Changing a minibinder against a DUF2383 domain-containing protein

The target was a DUF2383 domain-containing protein from Bacillota.

Target sequence: MNENEEILEYIYQTSNMGMQSTKDLINSLKGKDNKIKKLVEEIEKNYEKYAKETEKLLNRQELKAKPIGMMAKAMSKMSINKEMISDNSDANIADMLIQGLTMGNLELSKHIDNYEKTADKKIINLAKNLKKFGEEYIEKLKNYL

Starting binder sequence: MDDKKLAFAVAKVEAEELEREIEEAKKSGDPKKLKELQIQLYSLMDYLTKYFSSSDDEDDDEAFDEIFEALFELAKKAKNIKKKILK

Here is the predicted structure of the unmutated complex.
Amino acid sequence: MNENEEILEYIYQTSNMGMQSTKDLINSLKGKDNKIKKLVEEIEKNYEKYAKETEKLLNRQELKAKPIGMMAKAMSKMSINKEMISDNSDANIADMLIQGLTMGNLELSKHIDNYEKTADKKIINLAKNLKKFGEEYIEKLKNYL
Amino acid sequence: MDDKKLAFAVAKVEAEELEREIEEAKKSGDPKKLKELQIQLYSLMDYLTKYFSSSDDEDDDEAFDEIFEALFELAKKAKNIKKKILK
């Protein structure tokens, strides 16, 4: 797998996992008066955007997007755990999302560092933009801790 | 000292102080302080992601990952203590 494939597959899988996790969270908050709902919806839409953009880039490079379930190891580090099932407070939701975004940003930093000199600039910039999205929403989520 | 090594040294000193502050806030039953400590721990982790770079020494990269994991555990500890106080 070349450098472009490795970064694109990571962005695609982490974006799809983030999108699915936040969709599940939004569904669990239906009928509840959580103040964090709008912020979770914004995070979900951002993950959807990155997943779609990355899928287009994978298709243009004649690469096949892998199924979401292949990110099991990353899920254990970004997981919404059983605590989310039992605790839907804004503070717990914020903490779990910050954990996921922070681990995602660490992995993005490693991919950017490893491949910045050899991967396509457009793909590196996509990774950097995903990291900036993570940084922005971590700051917003801190208000709900 | 390069930027990565400085960031690691700062993070290690800050983590030790934050751990002491978590124990103090636990004893005083102060959930507002524990929220502030969660925020500081996550800010420190975000700071570290700005300075990550591979080094010639794999032990330095492993040490970087270990400090990151330690910071996560401290943030989880602060959250759990805060939840106990608020119950």
């Amino acid at each position: 797998m070349n450098e472009n494939e490795e970064i694109l597959e990571y962005i695609y899988q982490t974006s799809n996992m983030g999108m699915q996790s936040t969709k599940d969270l939004i569904n669990s908050l239906k009928g509840k008066d959580n103040k964090i709902k709008k912020l979770v919806e914004e995070i979900e839409k951002n993950y959807e955007k990155y997943a779609k953009e990355t899928e287009k880039l994978l298709n243009r490079q004649e690469l096949k997007a892998k199924p979401i379930g292949m990110m099991a190891k990353a899920m254990s580090k970004m997981s919404i755990n059983k605590e989310m099932i039992s605790d839907n407070s804004d503070a717990n939701i914020a903490d779990m999302l910050i954990q996921g975004l922070t681990m995602g940003n660490l992995e993005l930093s490693k991919h950017i560092d490893n491949y910045e000199k050899t991967a396509d600039k457009k793909i590196i910039n996509l990774a950097k933009n995903l990291k900036k999205f993570g940084e922005e929403y971590i700051e917003k989520l801190k208000n709900y801790l | 000292m390069d930027d990565k090594k400085l960031a690691f040294a700062v993070a290690k000193v800050e983590a030790e102080e934050l751990e002491r502050e978590i124990e103090e806030a636990k004893k005083s039953g102060d959930p507002k302080k524990l929220k502030e400590l969660q925020i500081q721990l996550y800010s420190l982790m975000d700071y570290l992601t700005k300075y990550f770079s591979s080094s010639d020494d794999e032990d330095d990269d492993e040490a970087f990952d270990e400090i990151f994991e330690a910071l996560f555990e401290l943030a989880k500890k602060a959250k759990n203590i805060k939840k106990k106080i608020l119950k």

All structures and changes in binding described here were computed, not measured.

1. The starting binder received K35E, M45F, D65G and F68W. K35 and M45, in helix 2, had packed against the target's L145 and T102; in helix 3, D65 had formed a salt bridge with its K110 and F68 had rested on its L106. Predicted binding after these edits was greatly reduced. No reliable bound arrangement emerged. Larger rings may have crowded the interface while glycine removed a charge pair and weakened the helix, but the start remained the running best.

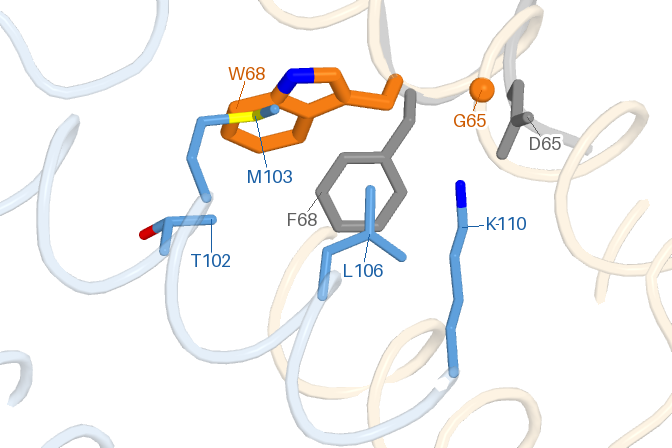
F68W and D65G laid onto the earlier design's pose near target T102, M103, L106 and K110, with old side chains gray, new ones orange and target residues blue. Here and below, any dashes link polar atoms that lie close in one sampled model; the text follows the consensus of the predictions, so the two can differ.

2. The edits were S28A, S43D, S54F and K76Q. Binder S43 had hydrogen-bonded to target K142, and the loop residue S54 to D113 and N114; S28 and K76 had no lasting contacts. The predicted result was an improvement in binding, making this variant the running best. F54 lay against target K110, D113 and N114 and kept the backbone hydrogen bond to D113. D43 paired with target K142 despite the nearby negative E139, and Q76 hydrogen-bonded to Q99. Added packing and polar pairing plausibly shared the credit.

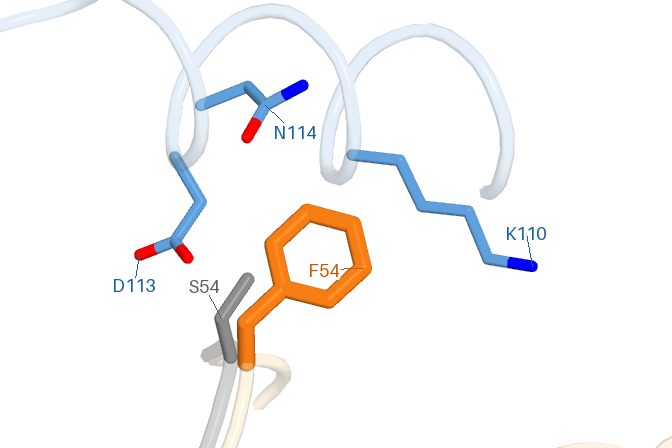
S54F beside target K110, D113 and N114.

3. Next came Y42S, F52I and Q76R. Binder Y42 had hydrogen-bonded to target D95 and packed on I98, F52 had covered S109, K110 and D113, and Q76 had bonded to Q99. Together the edits were predicted to make the binder bind about the same, and none was kept. S42 and I52 only grazed the target, and R76 found no regular partner. New packing of binder F54 on target L106 and S109 may have compensated, though the contacts did not fully explain the tolerance.

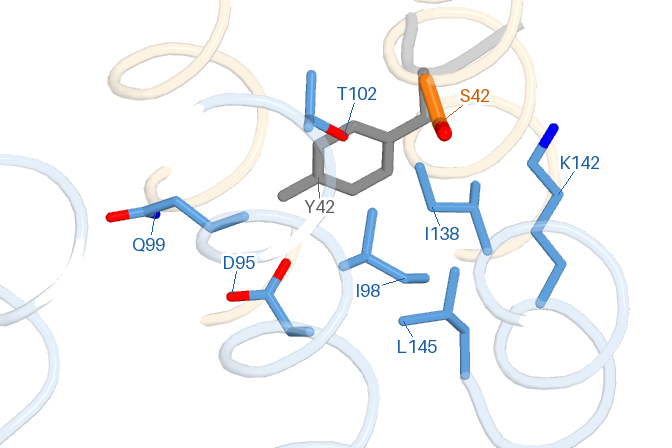
Y42S among target D95, I98, I138 and K142.

4. This variant carried K35R, T49I and F72M. Binder K35 had rested on target L145, T49 had only skimmed N105, L106, S109 and K131, and F72 had packed on Q99 and M103. Incorporating the edits boosted predicted affinity, and all were carried forward. R35 added a hydrogen bond to the backbone of target L145, I49 settled against N105 and L106, and M72 extended its packing to T102. The greasy isoleucine and flexible methionine probably fitted this largely uncharged patch more closely, although no edit was tested alone.

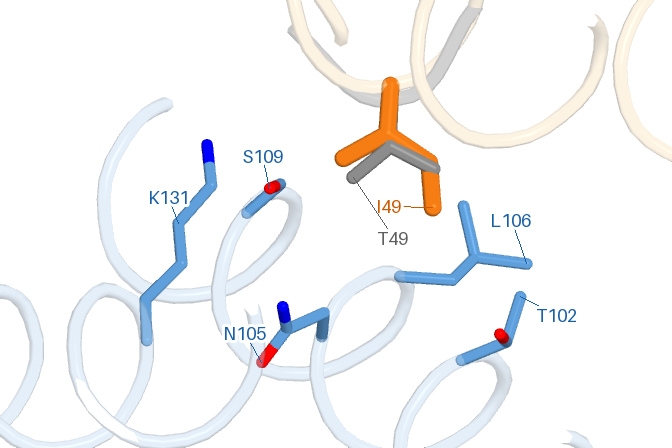
T49I near target T102, N105 and L106.

5. The binder was altered by R35W, S55R, F64M and F68L. R35 had bonded to the backbone of target L145, S55 had brushed D113 and N114, F64 had packed on L106, and F68 had spanned T102, M103 and L106. Its modelled grip was loosened, and the running best stood. W35 kept the packing but lost the hydrogen bond, and R55 remained peripheral. M64 hardly reached target L106, while L68 packed on that residue alone. Thinner coverage of the hydrophobic patch was one likely cost.

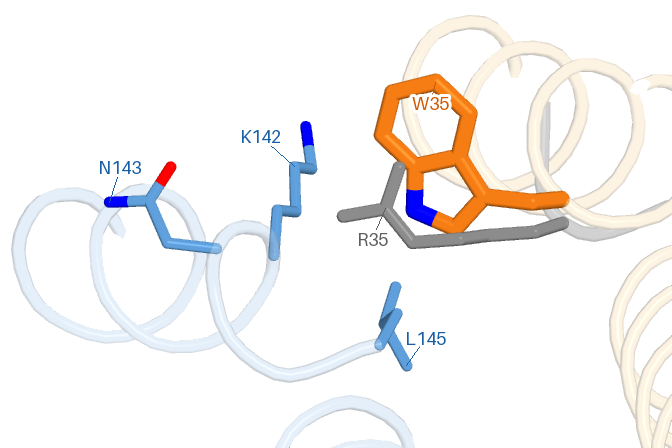
R35W beside target K142, N143 and L145.

6. The edits were D46T, F52L, M72I and K82Y. Binder D46 had formed a salt bridge with target K142, and M72 had packed on Q99, T102 and M103. F52 had lightly touched target D113, and K82 had skimmed A91 and L145. The computed outcome, against the running best, was a loss. T46 had no stable partner and the branched I72 no longer packed on target T102, while L52 and Y82 stayed marginal. The missing charge pair and shorter reach probably both mattered.

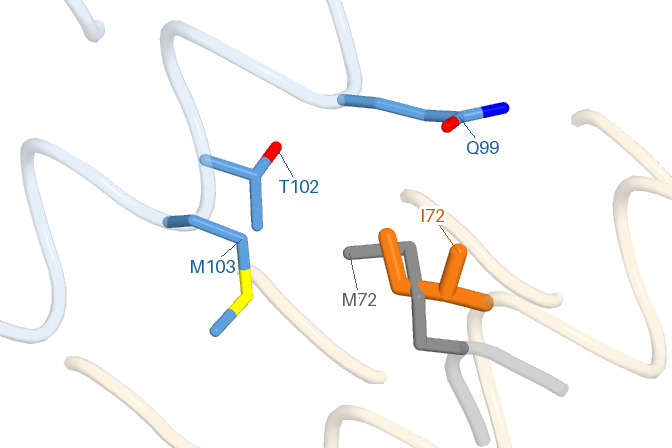
M72I against target Q99, T102 and M103.

7. This variant combined I39Y, Y42W and K79V. Binder I39 had grazed target K142 and L145. Y42 had hydrogen-bonded to target D95 amid I98, Q99 and L145, and K79 had formed a salt bridge with the same aspartate. Predicted binding after the edits fell sharply. Y39 packed on target K142 and W42 on I98, Q99 and T102, but neither W42 nor V79 bonded to D95. Since serine at binder position 42 had been tolerated, the likelier causes were extra bulk or the loss of the lysine's charge.

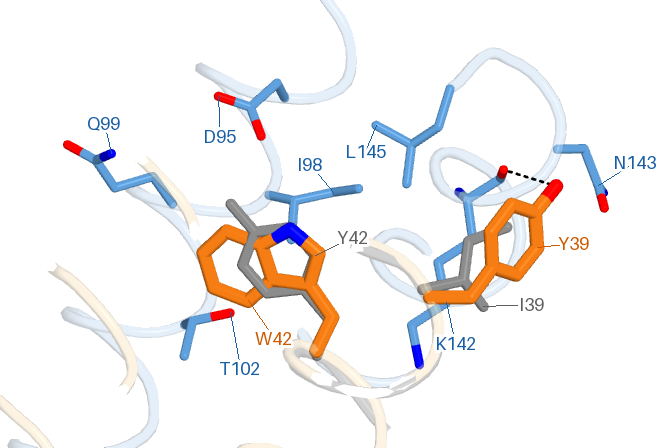
Y42W and I39Y near target D95, I98, Q99, T102 and K142.

8. The edits were Y42V, M45I, S55R and M72L. Binder Y42 had bonded to target D95, M45 had packed on T102, S55 had brushed D113 and N114, and M72 had spanned Q99, T102 and M103. The predicted result was a loss of binding. V42 packed on target I98 and K142 without the hydrogen bond, while I45, R55 and L72 made only glancing contact. The binder's Q38 and D46 also lost their bonds to target D95 and K142, suggesting a generally slacker fit.

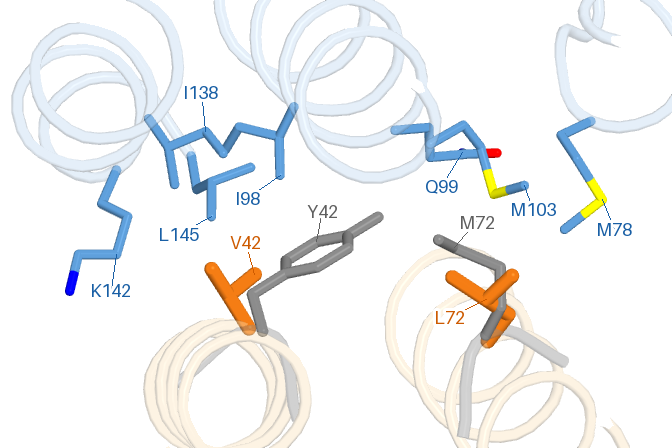
Y42V and M72L near target I98, Q99, M103 and K142.

9. Next came M45L, Q76N and K82D. Binder M45 had packed on target T102, Q76 had both packed on and bonded to Q99, and K82 had skimmed A91 and L145. The edits were predicted to make the binder bind far worse. L45 still met target T102 and N76 still bonded to Q99, but D82 made no lasting contact and binder M72 slipped off T102. These modest shifts did not explain so large a loss.

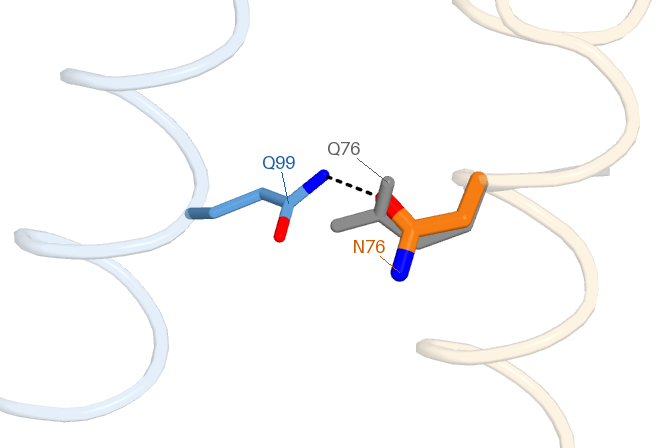
Q76N beside target Q99.

10. This variant carried F54V, D65E and M72P. Binder F54 had covered target L106, S109, K110 and D113, D65 had paired with K110, and M72 had lain across Q99, T102 and M103. Incorporating the edits reduced predicted affinity. E65 preserved the salt bridge, but V54 held only target D113 and P72 scarcely touched Q99. Both smaller residues gave up packing, and proline, lacking a backbone NH, may also have distorted helix 3.

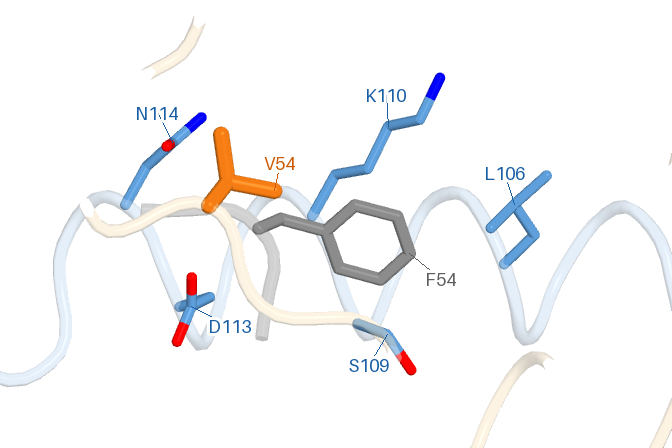
F54V near target L106, S109, K110 and D113.

11. The binder was altered by I39D, S53Y and F54K. I39 had grazed target K142 and L145, S53 had brushed D113, and F54 had covered the surface from L106 to D113. Its modelled grip was greatly loosened. Y53 packed on target S109, K110 and D113, but K54 hardly engaged. D39 paired with target K142 while binder D46 lost that partner, so one salt bridge merely replaced another. A neighbouring ring apparently could not make up for the combined changes.

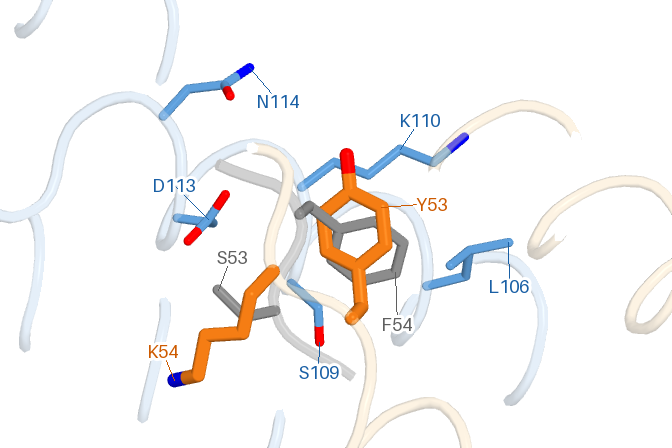
S53Y and F54K near target S109, K110 and D113.

12. The edits were Q38R, F54S, S55D and F64T. Binder Q38 had hydrogen-bonded to target D95, F54 and S55 had sat by D113, the former tightly, and F64 had packed on L106. The computed outcome, against the running best, was a loss. R38 gained a salt bridge with target D95 and T64 still met L106, but S54 only brushed D113 and D55 had no consistent contact. The loop's lost packing and backbone hydrogen bond probably outweighed the new charge pair.

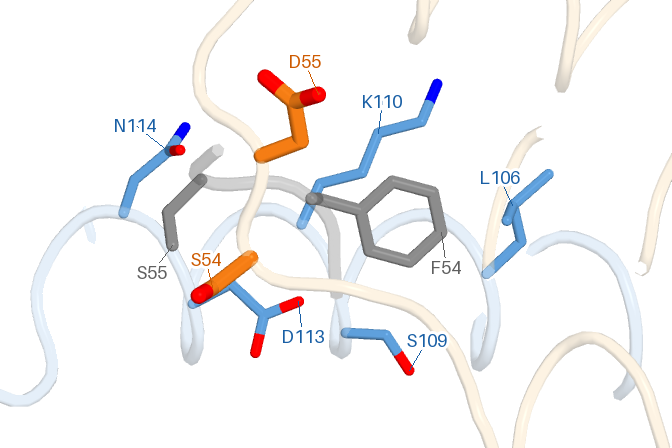
F54S and S55D near target K110, D113 and N114.

13. Helix 3 received F64L, Q76D and K83M. F64 had packed on target L106, Q76 had bonded to Q99, and K83 had formed a salt bridge with D87. Predicted binding after the edits was essentially unchanged, and the running best stood. L64 maintained the packing, and D76 kept the hydrogen bond despite approaching the target's like-charged D95. M83 only grazed target D87, suggesting that this outlying salt bridge contributed little.

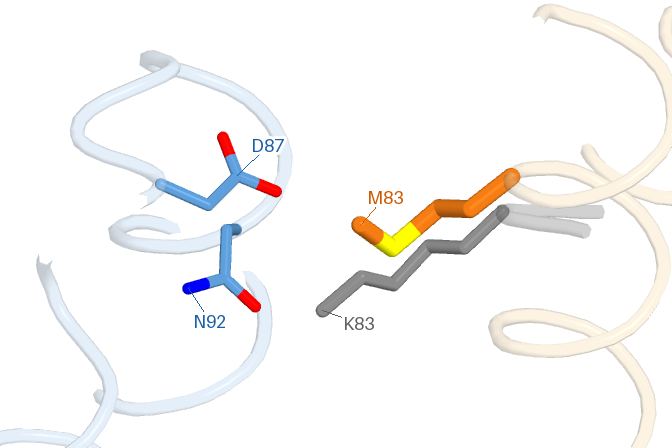
K83M near target D87 and N92.

14. This variant combined R35H, F52R and F54E. Binder R35 had bonded to the backbone of target L145, F52 had lightly touched D113, and F54 had packed from L106 to D113. The predicted result was weaker binding. R52 formed a salt bridge with target D113 and lay against K110, but H35 lost the backbone bond and E54 disengaged. A carboxylate at binder position 54 probably suited neither the hydrophobic L106 nor the acidic D113 of the target.

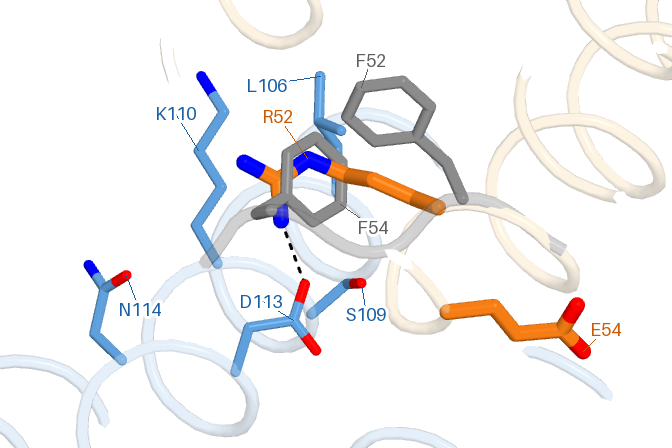
F52R and F54E near target L106, K110 and D113.

15. The edits were R35L, K79E and K82L. Binder R35 had bonded to the backbone of target L145, K79 had paired with D95, and K82 had skimmed A91 and L145. The edits were predicted to make the binder bind far worse. The variant had no dependable docked structure, so its contacts could not be read. Leucine cannot donate arginine's side-chain hydrogen bond, and E79 would plausibly have been repelled by target D95.

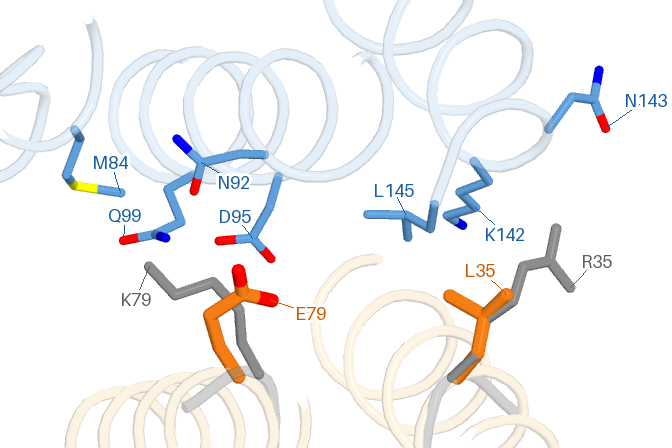
K79E and R35L laid onto the earlier design's pose near target D95 and L145.

16. Next came S53R, F54L and D65E. Binder S53 had brushed target D113, F54 had packed from L106 to D113, and D65 had paired with K110. Incorporating the edits left predicted affinity about level, and none was kept. R53 stayed marginal and E65 retained the salt bridge. L54 kept the backbone bond to target D113 and packed on D113 and N114, so a sizeable hydrophobic side chain seemed adequate there even without a ring.

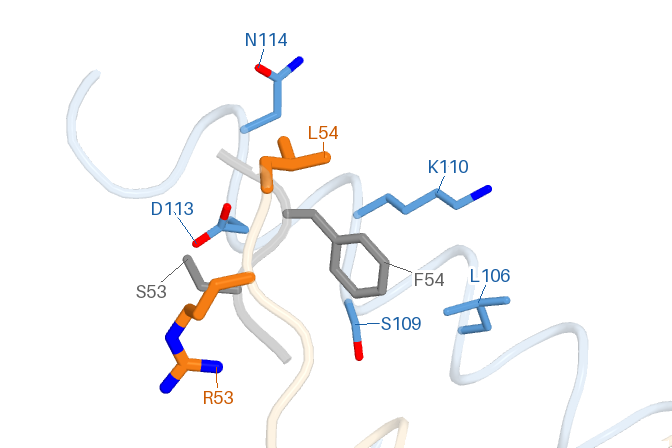
F54L and S53R near target K110, D113 and N114.

17. The binder was altered by M45L, E62K and D65Q. M45 had packed on target T102, D65 had formed a salt bridge with K110, and E62 had no regular contact. Its modelled grip was tightened, and this variant became the running best. L45 stayed on target T102, Q65 hydrogen-bonded to K110, and K62 remained free. Binder F52 and F54 gained packing on target S109 and N114, respectively. A better-seated loop or reduced negative charge may have helped; M45L had also appeared in the much weaker variant 9, so its own effect was unclear.

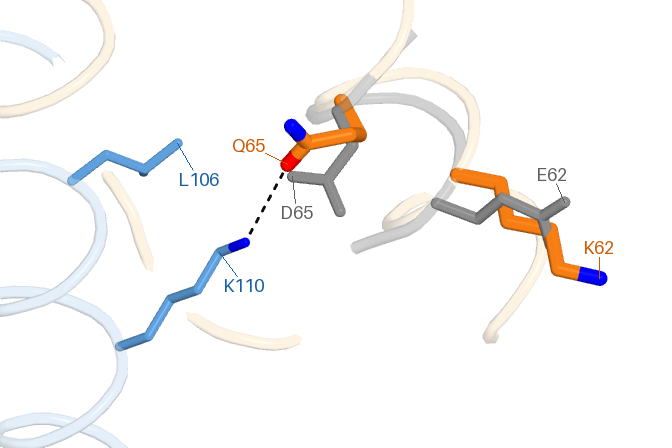
D65Q and E62K near target L106 and K110.

18. This variant carried D43Q, I49Q and S53H. Binder D43 had paired with target K142, I49 had packed on T102, N105 and L106, and S53 had brushed D113. The computed outcome, against the running best, was a loss. All the new side chains touched the target only lightly. Glutamine probably failed to replace either the charge at position 43 or the compact hydrophobic surface at position 49.

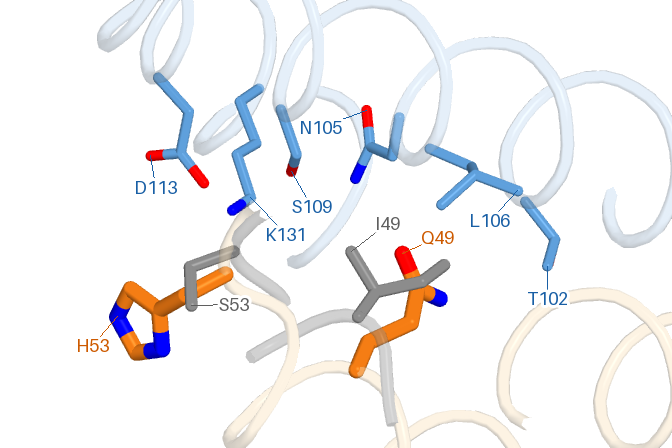
I49Q and S53H near target T102, N105, L106 and D113.

Variant 17 was the best overall, with a confidently modelled interface and far better predicted binding than the start. It carried S28A, K35R, S43D, M45L, T49I, S54F, E62K, D65Q, F72M and K76Q.

Final binder sequence: MDDKKLAFAVAKVEAEELEREIEEAKKAGDPKKLRELQIQLYDLLDYLIKYFSFSDDEDDDKAFQEIFEALMELAQKAKNIKKKILK

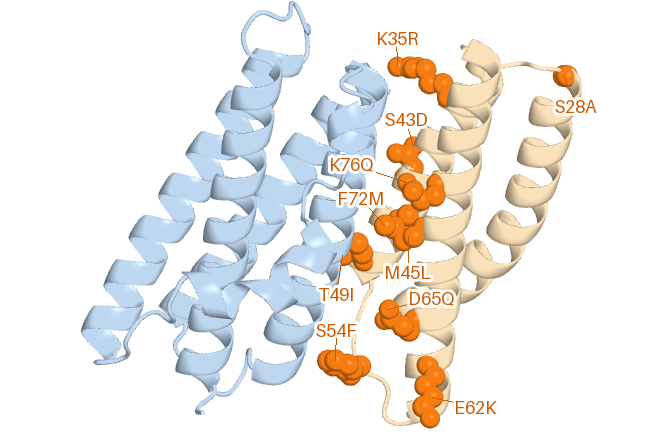
The final complex, with the target pale blue, the binder pale orange and side chains that differ from the start as orange spheres.

Because edits always came in groups, each preference remained an inference. The predictions favored hydrophobic cover of the target's T102, M103 and L106 by binder L45, I49, F64, F68 and the unbranched M72. They also favored phenylalanine, or possibly leucine, at loop position 54, with its backbone bonded to target D113.

Around that core, they favored matched polar partners: binder R35 for the backbone at target L145, Q38 and Y42 for D95 with K79 alongside, D43 and D46 for K142, Q65 for K110, and Q76 for Q99. Binder positions 42, 64, 76 and 83 tolerated some substitutions. The changes to avoid, judging by the variants with weaker predicted binding, were small or charged residues at 54, branched residues or proline at 72, polar residues at 49, tryptophan at 42 or 68, and removal of the positive charge at 35 or 79.